# An antibody Fv against a Nif11 domain-containing protein

The starting design was an antibody Fv that sat against a largely helical face of a Nif11 domain-containing protein, held mainly by CDR-H3 of the heavy chain (HC) and CDR-L2 of the light chain (LC).

Target sequence: MSMINQLKDVKTKDFAKHCYESSSVDKLREASEGSADQSEMEHWGLTEGQWEEAIVAALADHEAKE

Starting design: VH: EVQLQQSGAELVRAGSSVKMSCKASGYTFTDFYMNWVKQRPGQGLEWIGYIDPEDGDTKYNEKFKGKTTLTVDKSSSTAYMQLRSLTSEDSAVYFCARQIKREVVRALDYWGQGTTLTVSS VL: DIQMTQTTSSLSASLGDRVTISCRASQDIDGRLNWYQQKPDGTVSLLIYYFVIRKSGVPSRFSGSGSGTDYSLTISNLEQEDIATYFCQQGYSLPFTFGGGTKLEIK

Folding the sequences together gives this model.
């Protein structure tokens, strides 16, 4: 059902769950519309594409819930 | 504030060429693709192509290959579109529009005001 | 090329109404669907990206939904400024393609 649950990569899904639970919708929107966060990518072991997938999935789940 | 300022309306003869411009401000020009979109009166929108201002790499809608050339001038943060061998079918409003360099979000997030092209016989 | 279809070309509603604009893709586009607003003066703005995400600054009365091939834009509590033509666009594959547009009028 959720966009996060559709993610296949375990690290990407774990990061998306973290973002969904720990970041505000406004912060996620800024992230999805701005530059990739290199520190988050390094900490979570993600490619830029995986980072984007996670941010967008978390944000989409918040938007759909409203 | 992100702005895309397009050049003024053009009235040109069939068979000639035209080159219109899109000047970007308020962001790092080379961080985003620049797209071009055509809108004929009373009709929908057609994607022409985009250019990567960093290295000049282009992607064209096959329909517009041979008709169009996209270029940039990094020093002036300006994108250009040249249309050649103009016919009445080329009469339209042309937009430039910015796209973040991403794979999931492939949206045109800021648009210029449009340039009206009228081709006379 | 992926064809995008908006079967309703124009739509008339009253201030305060809730309207829904539909968009269908000729194949599954996995949520890579964007919505644009074109005001009567010709200006174009991004409203919704990734079928459901409001661009920053877009009022909450705008919402998107859908999946696969079928997508919708809903506008609640219509305001005078919502007079515009609304276009969907798929970002799934090149060439990007747009729906034919739905013109919204306030009666």
């Amino acid at each position: 059902m959720s966009m996060i649950n559709q993610l296949k990569d375990v690290k990407t899904k774990d990061f998306a769950k973290h973002c969904y639970e720990s970041s505000s919708v406004d912060k996620l929107r800024e992230a999805s519309e701005g530059s990739a966060d290199q520190s988050e990518m390094e900490h979570w072991g993600l490619t830029e594409g995986q980072w984007e997938e996670a941010i967008v999935a978390a944000l989409a789940d918040h938007e759909a819930k409203e | 504030e992100v702005q895309l300022q397009q050049s003024g309306a053009e009235l040109v003869r069939a068979g000639s060429s035209v080159k219109m411009s899109c000047k970007a401000s308020g962001y790092t020009f080379t961080d985003f693709y620049m797209n071009w979109v055509k809108q004929r009166p009373g009709q929908g929108l057609e994607w022409i192509g985009y250019i990567d201002p960093e290295d000049g790499d282009t992607k064209y809608n096959e329909k517009f290959k041979g008709k169009t050339t996209l270029t940039v001038d990094k020093s002036s943060s300006t994108a250009y579109m040249q249309l050649r061998s103009l016919t009445s079918e080329d009469s339209a409003v042309y937009f430039c529009a910015r796209q973040i360099k991403r794979e999931v979000v492939r949206a045109l997030d800021y648009w210029g005001q449009g340039t009206t092209l009228t081709v006379s016989s | 090329d992926i064809q995008m279809t908006q079967t309703t070309s124009s739509l008339s509603a009253s201030l305060g109404d809730r309207v829904t604009i539909s968009c269908r893709a000729s194949q599954d586009i996995d949520g890579r669907l964007n919505w644009y607003q074109q005001k009567p003066d010709g200006t174009v703005s991004l409203l919704i990206y990734y079928f459901v995400i409001r661009k920053s600054g877009v009022p909450s009365r705008f919402s998107g939904s859908g999946s696969g091939t079928d997508y919708s834009l809903t506008i609640s509590n219509l305001e005078q400024e919502d007079i515009a033509t609304y276009f969907c666009q798929q970002g799934y594959s090149l060439p990007f393609t747009f729906g034919g547009g739905t013109k919204l009028e306030i009666k």

Numbering is sequential along each chain, and residues without an HC or LC label belong to the target. CDR-H3 lay over the acidic E48, E52 and E53, with its backbone hydrogen-bonded to E52. CDR-L2 covered a nonpolar patch formed by M3, V56, L59 and A60, and reached out to R29, E33 and E63.

All structures and outcomes here were computed, not measured. Each candidate was built on the running best and compared with it.

## CDR-H3 and the acidic patch

The first candidate was HC E103Y, replacing a glutamate whose backbone hydrogen-bonded to E52. Checked in silico, it looked like a downgrade and was dropped. The tyrosine kept that bond and rested against E48 and G49, while LC V52 lost touch with A64. These contacts did not clearly explain the decline.

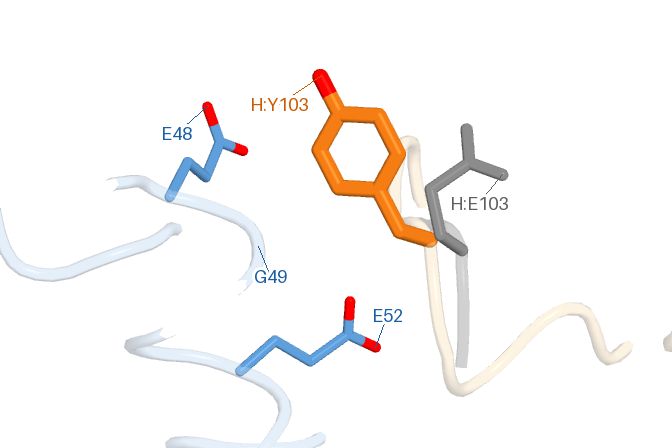
HC E103Y beside E48, G49 and E52, with the old side chain gray, the new one orange and target residues blue. Only one of the repeated predictions is pictured each time, with dashes for its possible hydrogen bonds; the discussion ignores those that don't recur across predictions.

HC K101G removed a lysine that only grazed E48. Predicted affinity rose, and this became the running best. The glycine hardly met E52, but its surroundings shifted: HC D31 reached S35 and HC F32 reached G34, while HC I100 and HC R102 let go of G34, and the latter traded its E48 salt bridge for simple packing. Glycine may have given the loop room to settle differently.

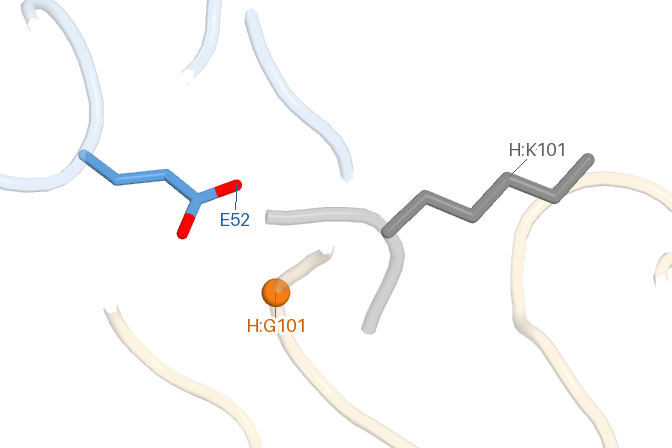
HC K101G near E52, with the old binder laid onto the new pose.

HC E103Y was then tried on this background, where the glutamate lay against the like-charged E48 and hydrogen-bonded to G49 and E52. The variant was predicted to bind about as well as the running best and was not kept. The tyrosine contacted E48, G49 and E52. Relief from charge repulsion may have been offset by losing the bond to the G49 backbone.

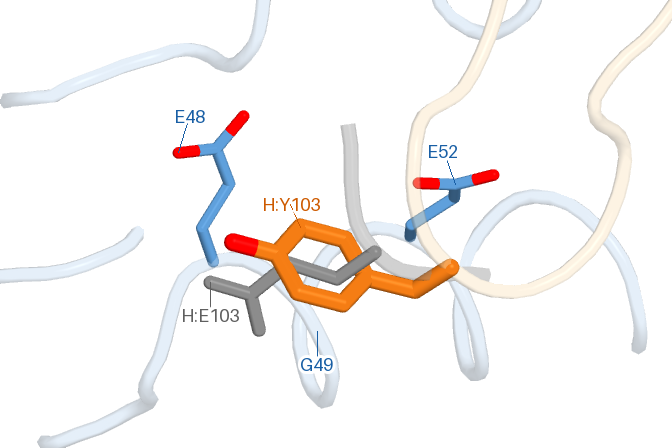
HC E103Y with E48, G49 and E52.

## CDR-L2 and its neighbors

One candidate combined HC G101F, LC F51W and LC S56I. The glycine had skimmed E52, the phenylalanine had touched M3, and the serine had leaned on R29 while hydrogen-bonding to E33. In silico, this looked like a large downgrade and was discarded.

HC F101 pressed against S32, E52 and V56, LC W51 stayed on M3, and LC I56 touched R29, E30 and E33 but lost the side-chain hydrogen bond. HC V105 also lost its bond to E52. Crowding in CDR-H3 or the missing hydroxyl could have contributed, though no replacement was isolated.

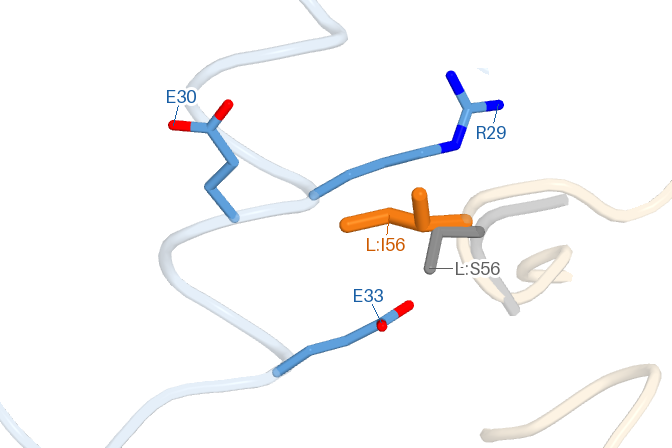
LC S56I with R29, E30 and E33.

LC I53H replaced an isoleucine nestled against V56 and L59. Predicted affinity fell sharply, so the isoleucine stayed. The variant could not be placed reliably on the target, leaving no new contacts to interpret. A polar ring was plausibly a poor fit for this nonpolar surface.

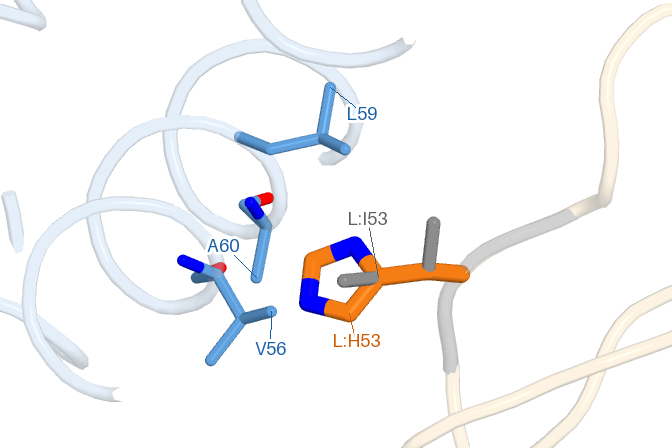
LC I53H near V56, L59 and A60, with the variant laid onto the earlier design's pose.

LC R54D reversed the charge of an arginine whose backbone bonded to R29. The variant was a worse predicted binder than the running best and was set aside. The aspartate's backbone bonded to both R29 and E63, and LC K55 gained a salt bridge to E33. However, the new carboxylate sat close to E63, and repulsion probably outweighed those gains.

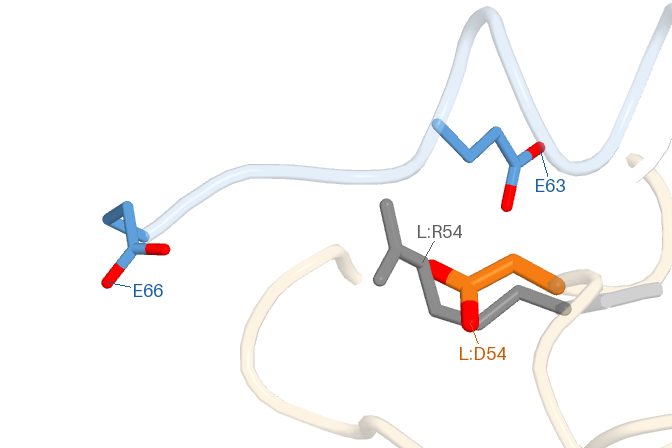
LC R54D with E63 and E66.

## Along the helix from E48 to A64

HC V105P replaced a valine whose backbone hydrogen-bonded to E52. Checked in silico, it looked like an upgrade and was carried forward. Proline has no backbone NH to donate, and it only brushed V56. Yet HC V104 gained contact with V56, and LC Y50 and LC V52 with A60. The ring may have held the loop in a shape that seated other residues better.

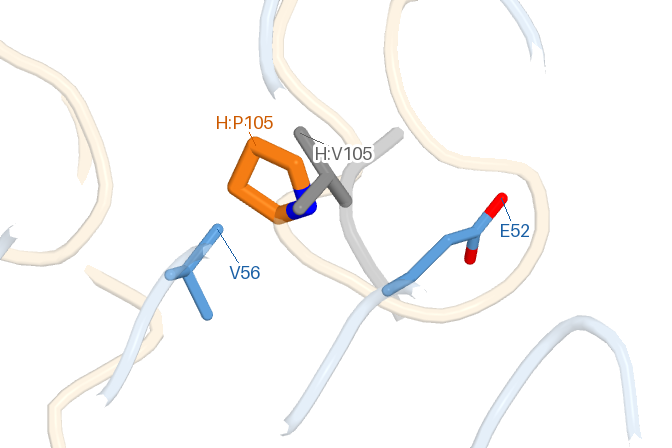
HC V105P with E52 and V56.

LC V52G removed a side chain that rested on A60. Modelled affinity dropped steeply, and the replacement was rejected. No dependable pose emerged. Glycine presumably gave up nonpolar contact and may also have loosened CDR-L2.

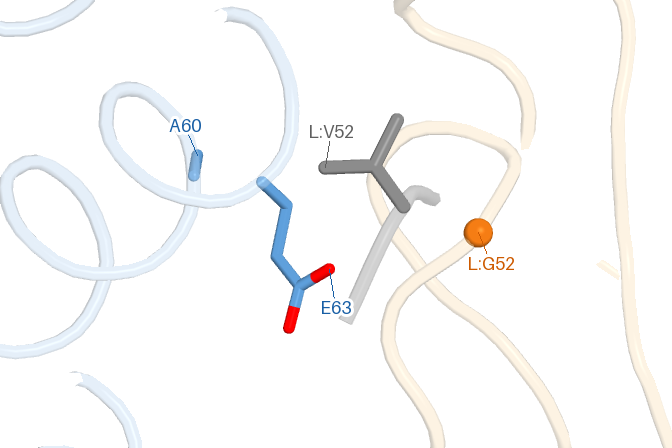
LC V52G with A60 and E63.

The next candidate joined HC E103Y, LC V52I and LC G91S. The glutamate had touched G49 and bonded to E52, the valine had sat on A60, and the glycine had made no consistent target contact. This variant was predicted to bind better than the running best and took its place.

HC Y103 added contact with E48, and LC I52 spanned A60, E63 and A64, while LC S91 still made no steady contact. LC I53 and the LC R54 backbone also engaged E63. Broader coverage of the helix was a plausible reason, but the credit belonged to the set, especially as the tyrosine alone had not helped earlier.

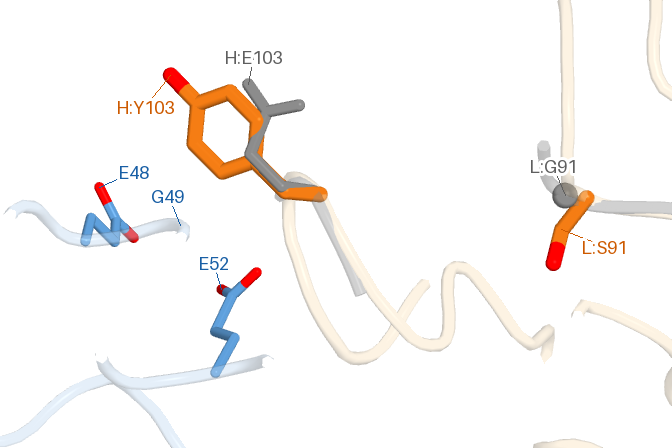
HC E103Y and LC G91S, shown with E48, G49 and E52.

## The rim around E33 and the helical face

HC D31S, HC G101A and LC S56V came together. The aspartate had touched S35, the glycine had grazed E52, and the serine had met R29 and bonded to E33. In silico, the trio looked like a downgrade and was dropped. HC S31 scarcely reached S35, HC A101 settled against E52, and LC V56 touched R29 and E33 with only its backbone bond remaining. Losing the hydroxyl was again one possible cause.

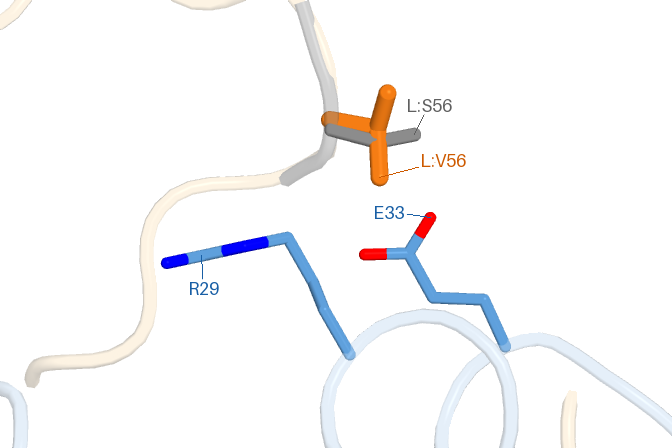
LC S56V with R29 and E33.

LC Y50K replaced a tyrosine lying across M3, V56 and A60. Predicted affinity fell a long way, so the tyrosine remained. Lysine reached only V56, HC V104 lost its packing against E52 and E53, and LC R54 lost its backbone bond to E63. Although the target was acidic overall, this spot apparently suited a broad ring better than a positive charge.

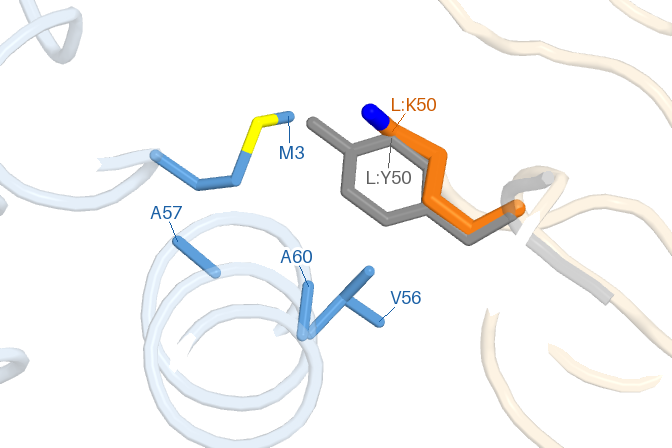
LC Y50K with M3, V56, A57 and A60.

Another candidate carried HC I100L, HC Y103R and LC I52V. The old side chains had touched, respectively, E33; E48 and G49; and A60, E63 and A64. It was a worse predicted binder than the running best and was not kept.

HC L100 added S32 and HC R103 formed a salt bridge with E53, but LC R32 lost its own bridge to E53, and LC V52 fell short of A64. The new charge pair may merely have displaced an existing one while packing thinned.

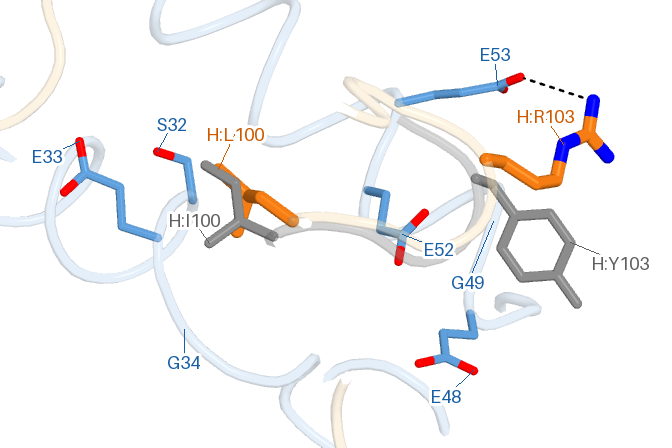
HC Y103R and HC I100L with S32, E33, G34, E48, G49, E52 and E53.

HC F32Y, HC V104I and LC I52L were tried as a group. The phenylalanine had touched G34, the valine E52, E53 and V56, and the isoleucine A60, E63 and A64. Checked in silico, this looked like a wash, and the running best stood. All three kept those contacts, and HC Y32 added a hydrogen bond to the E33 backbone. Losses elsewhere, including LC Y50 on M3 and LC I53 on V56, may have cancelled the gain.

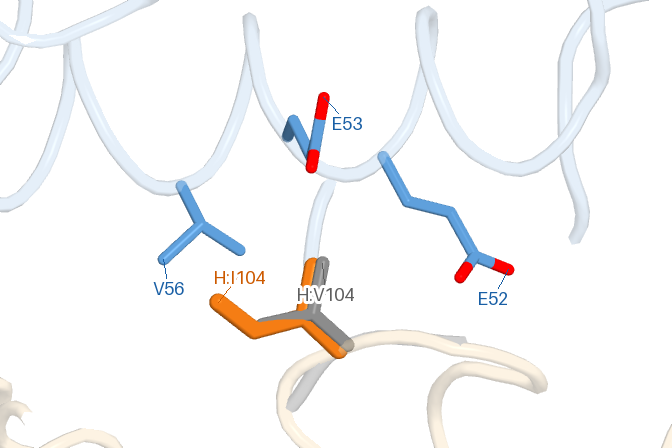
HC V104I with E52, E53 and V56.

## CDR-L2 between R29 and E63

LC S56T changed the serine that leaned on R29 and bonded to E33. Predicted affinity stayed about where it was, and serine was retained. Threonine reproduced the same contacts, probably because it also carries a hydroxyl.

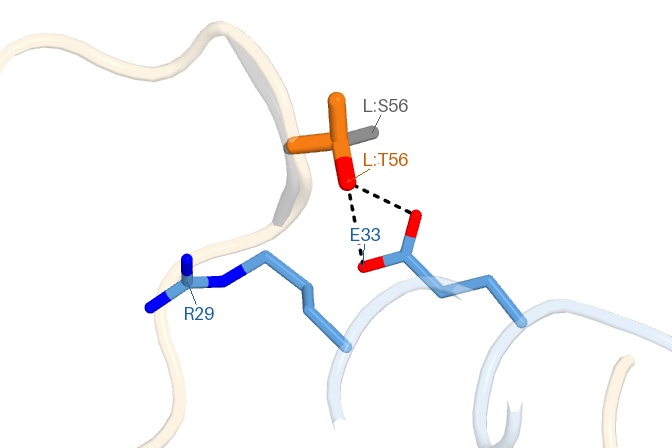
LC S56T with R29 and E33.

LC I53F replaced the isoleucine that by then touched V56, L59, A60 and E63. The variant was predicted to bind far worse than the running best and was rejected. Phenylalanine met the same residues, but LC Y50 lost A60, LC F51 lost M3, and LC R32 lost its salt bridge to E53. The larger ring likely pushed its neighbors out of position.

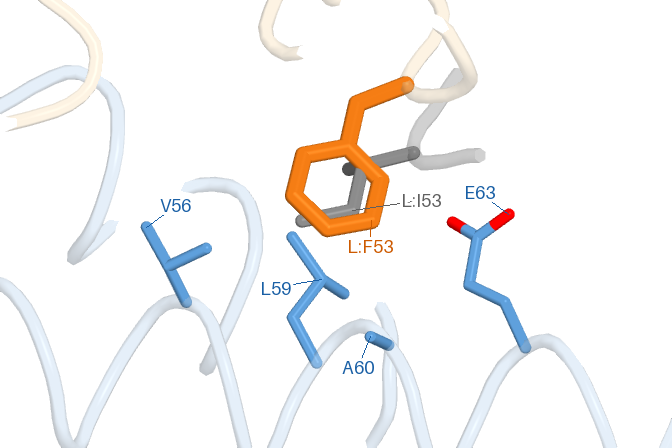
LC I53F with V56, L59, A60 and E63.

## The whole interface

The overall best design carried HC K101G, HC E103Y, HC V105P, LC V52I and LC G91S. It was predicted to bind far better than the start, with a confidently modelled interface.

Final design: VH: EVQLQQSGAELVRAGSSVKMSCKASGYTFTDFYMNWVKQRPGQGLEWIGYIDPEDGDTKYNEKFKGKTTLTVDKSSSTAYMQLRSLTSEDSAVYFCARQIGRYVPRALDYWGQGTTLTVSS VL: DIQMTQTTSSLSASLGDRVTISCRASQDIDGRLNWYQQKPDGTVSLLIYYFIIRKSGVPSRFSGSGSGTDYSLTISNLEQEDIATYFCQQSYSLPFTFGGGTKLEIK

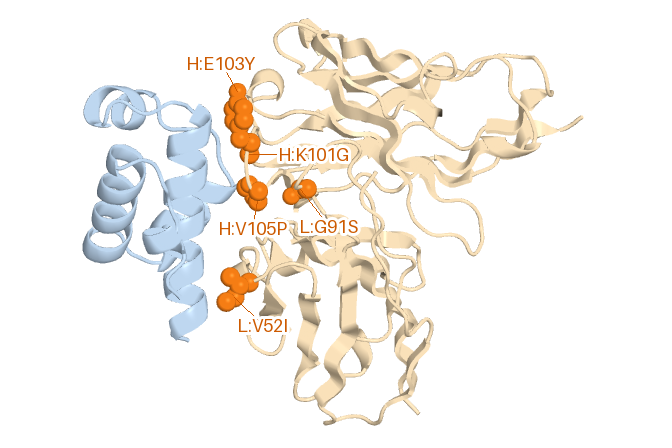
The final complex, with the target pale blue, the binder pale orange and side chains that differ from the start as orange spheres.

On the target's nonpolar patch, the predictions favored a closely fitted CDR-L2: an aromatic ring at LC 50 and branched aliphatic side chains at LC 52 and LC 53. Around that patch, they favored arginine over aspartate at LC 54, near E63, and appeared to prefer a small hydroxyl side chain at LC 56 for E33.

In CDR-H3, the backbone of HC 102 to HC 104 held E52, with an aliphatic side chain at HC 104 reaching V56. Glycine at HC 101 and proline at HC 105 were favored, probably for loop shape, while tyrosine at HC 103 came through only in combination. The clearest things to avoid, by these predictions, were lysine at LC 50, glycine at LC 52, a ring at LC 53 and a negative charge beside E63.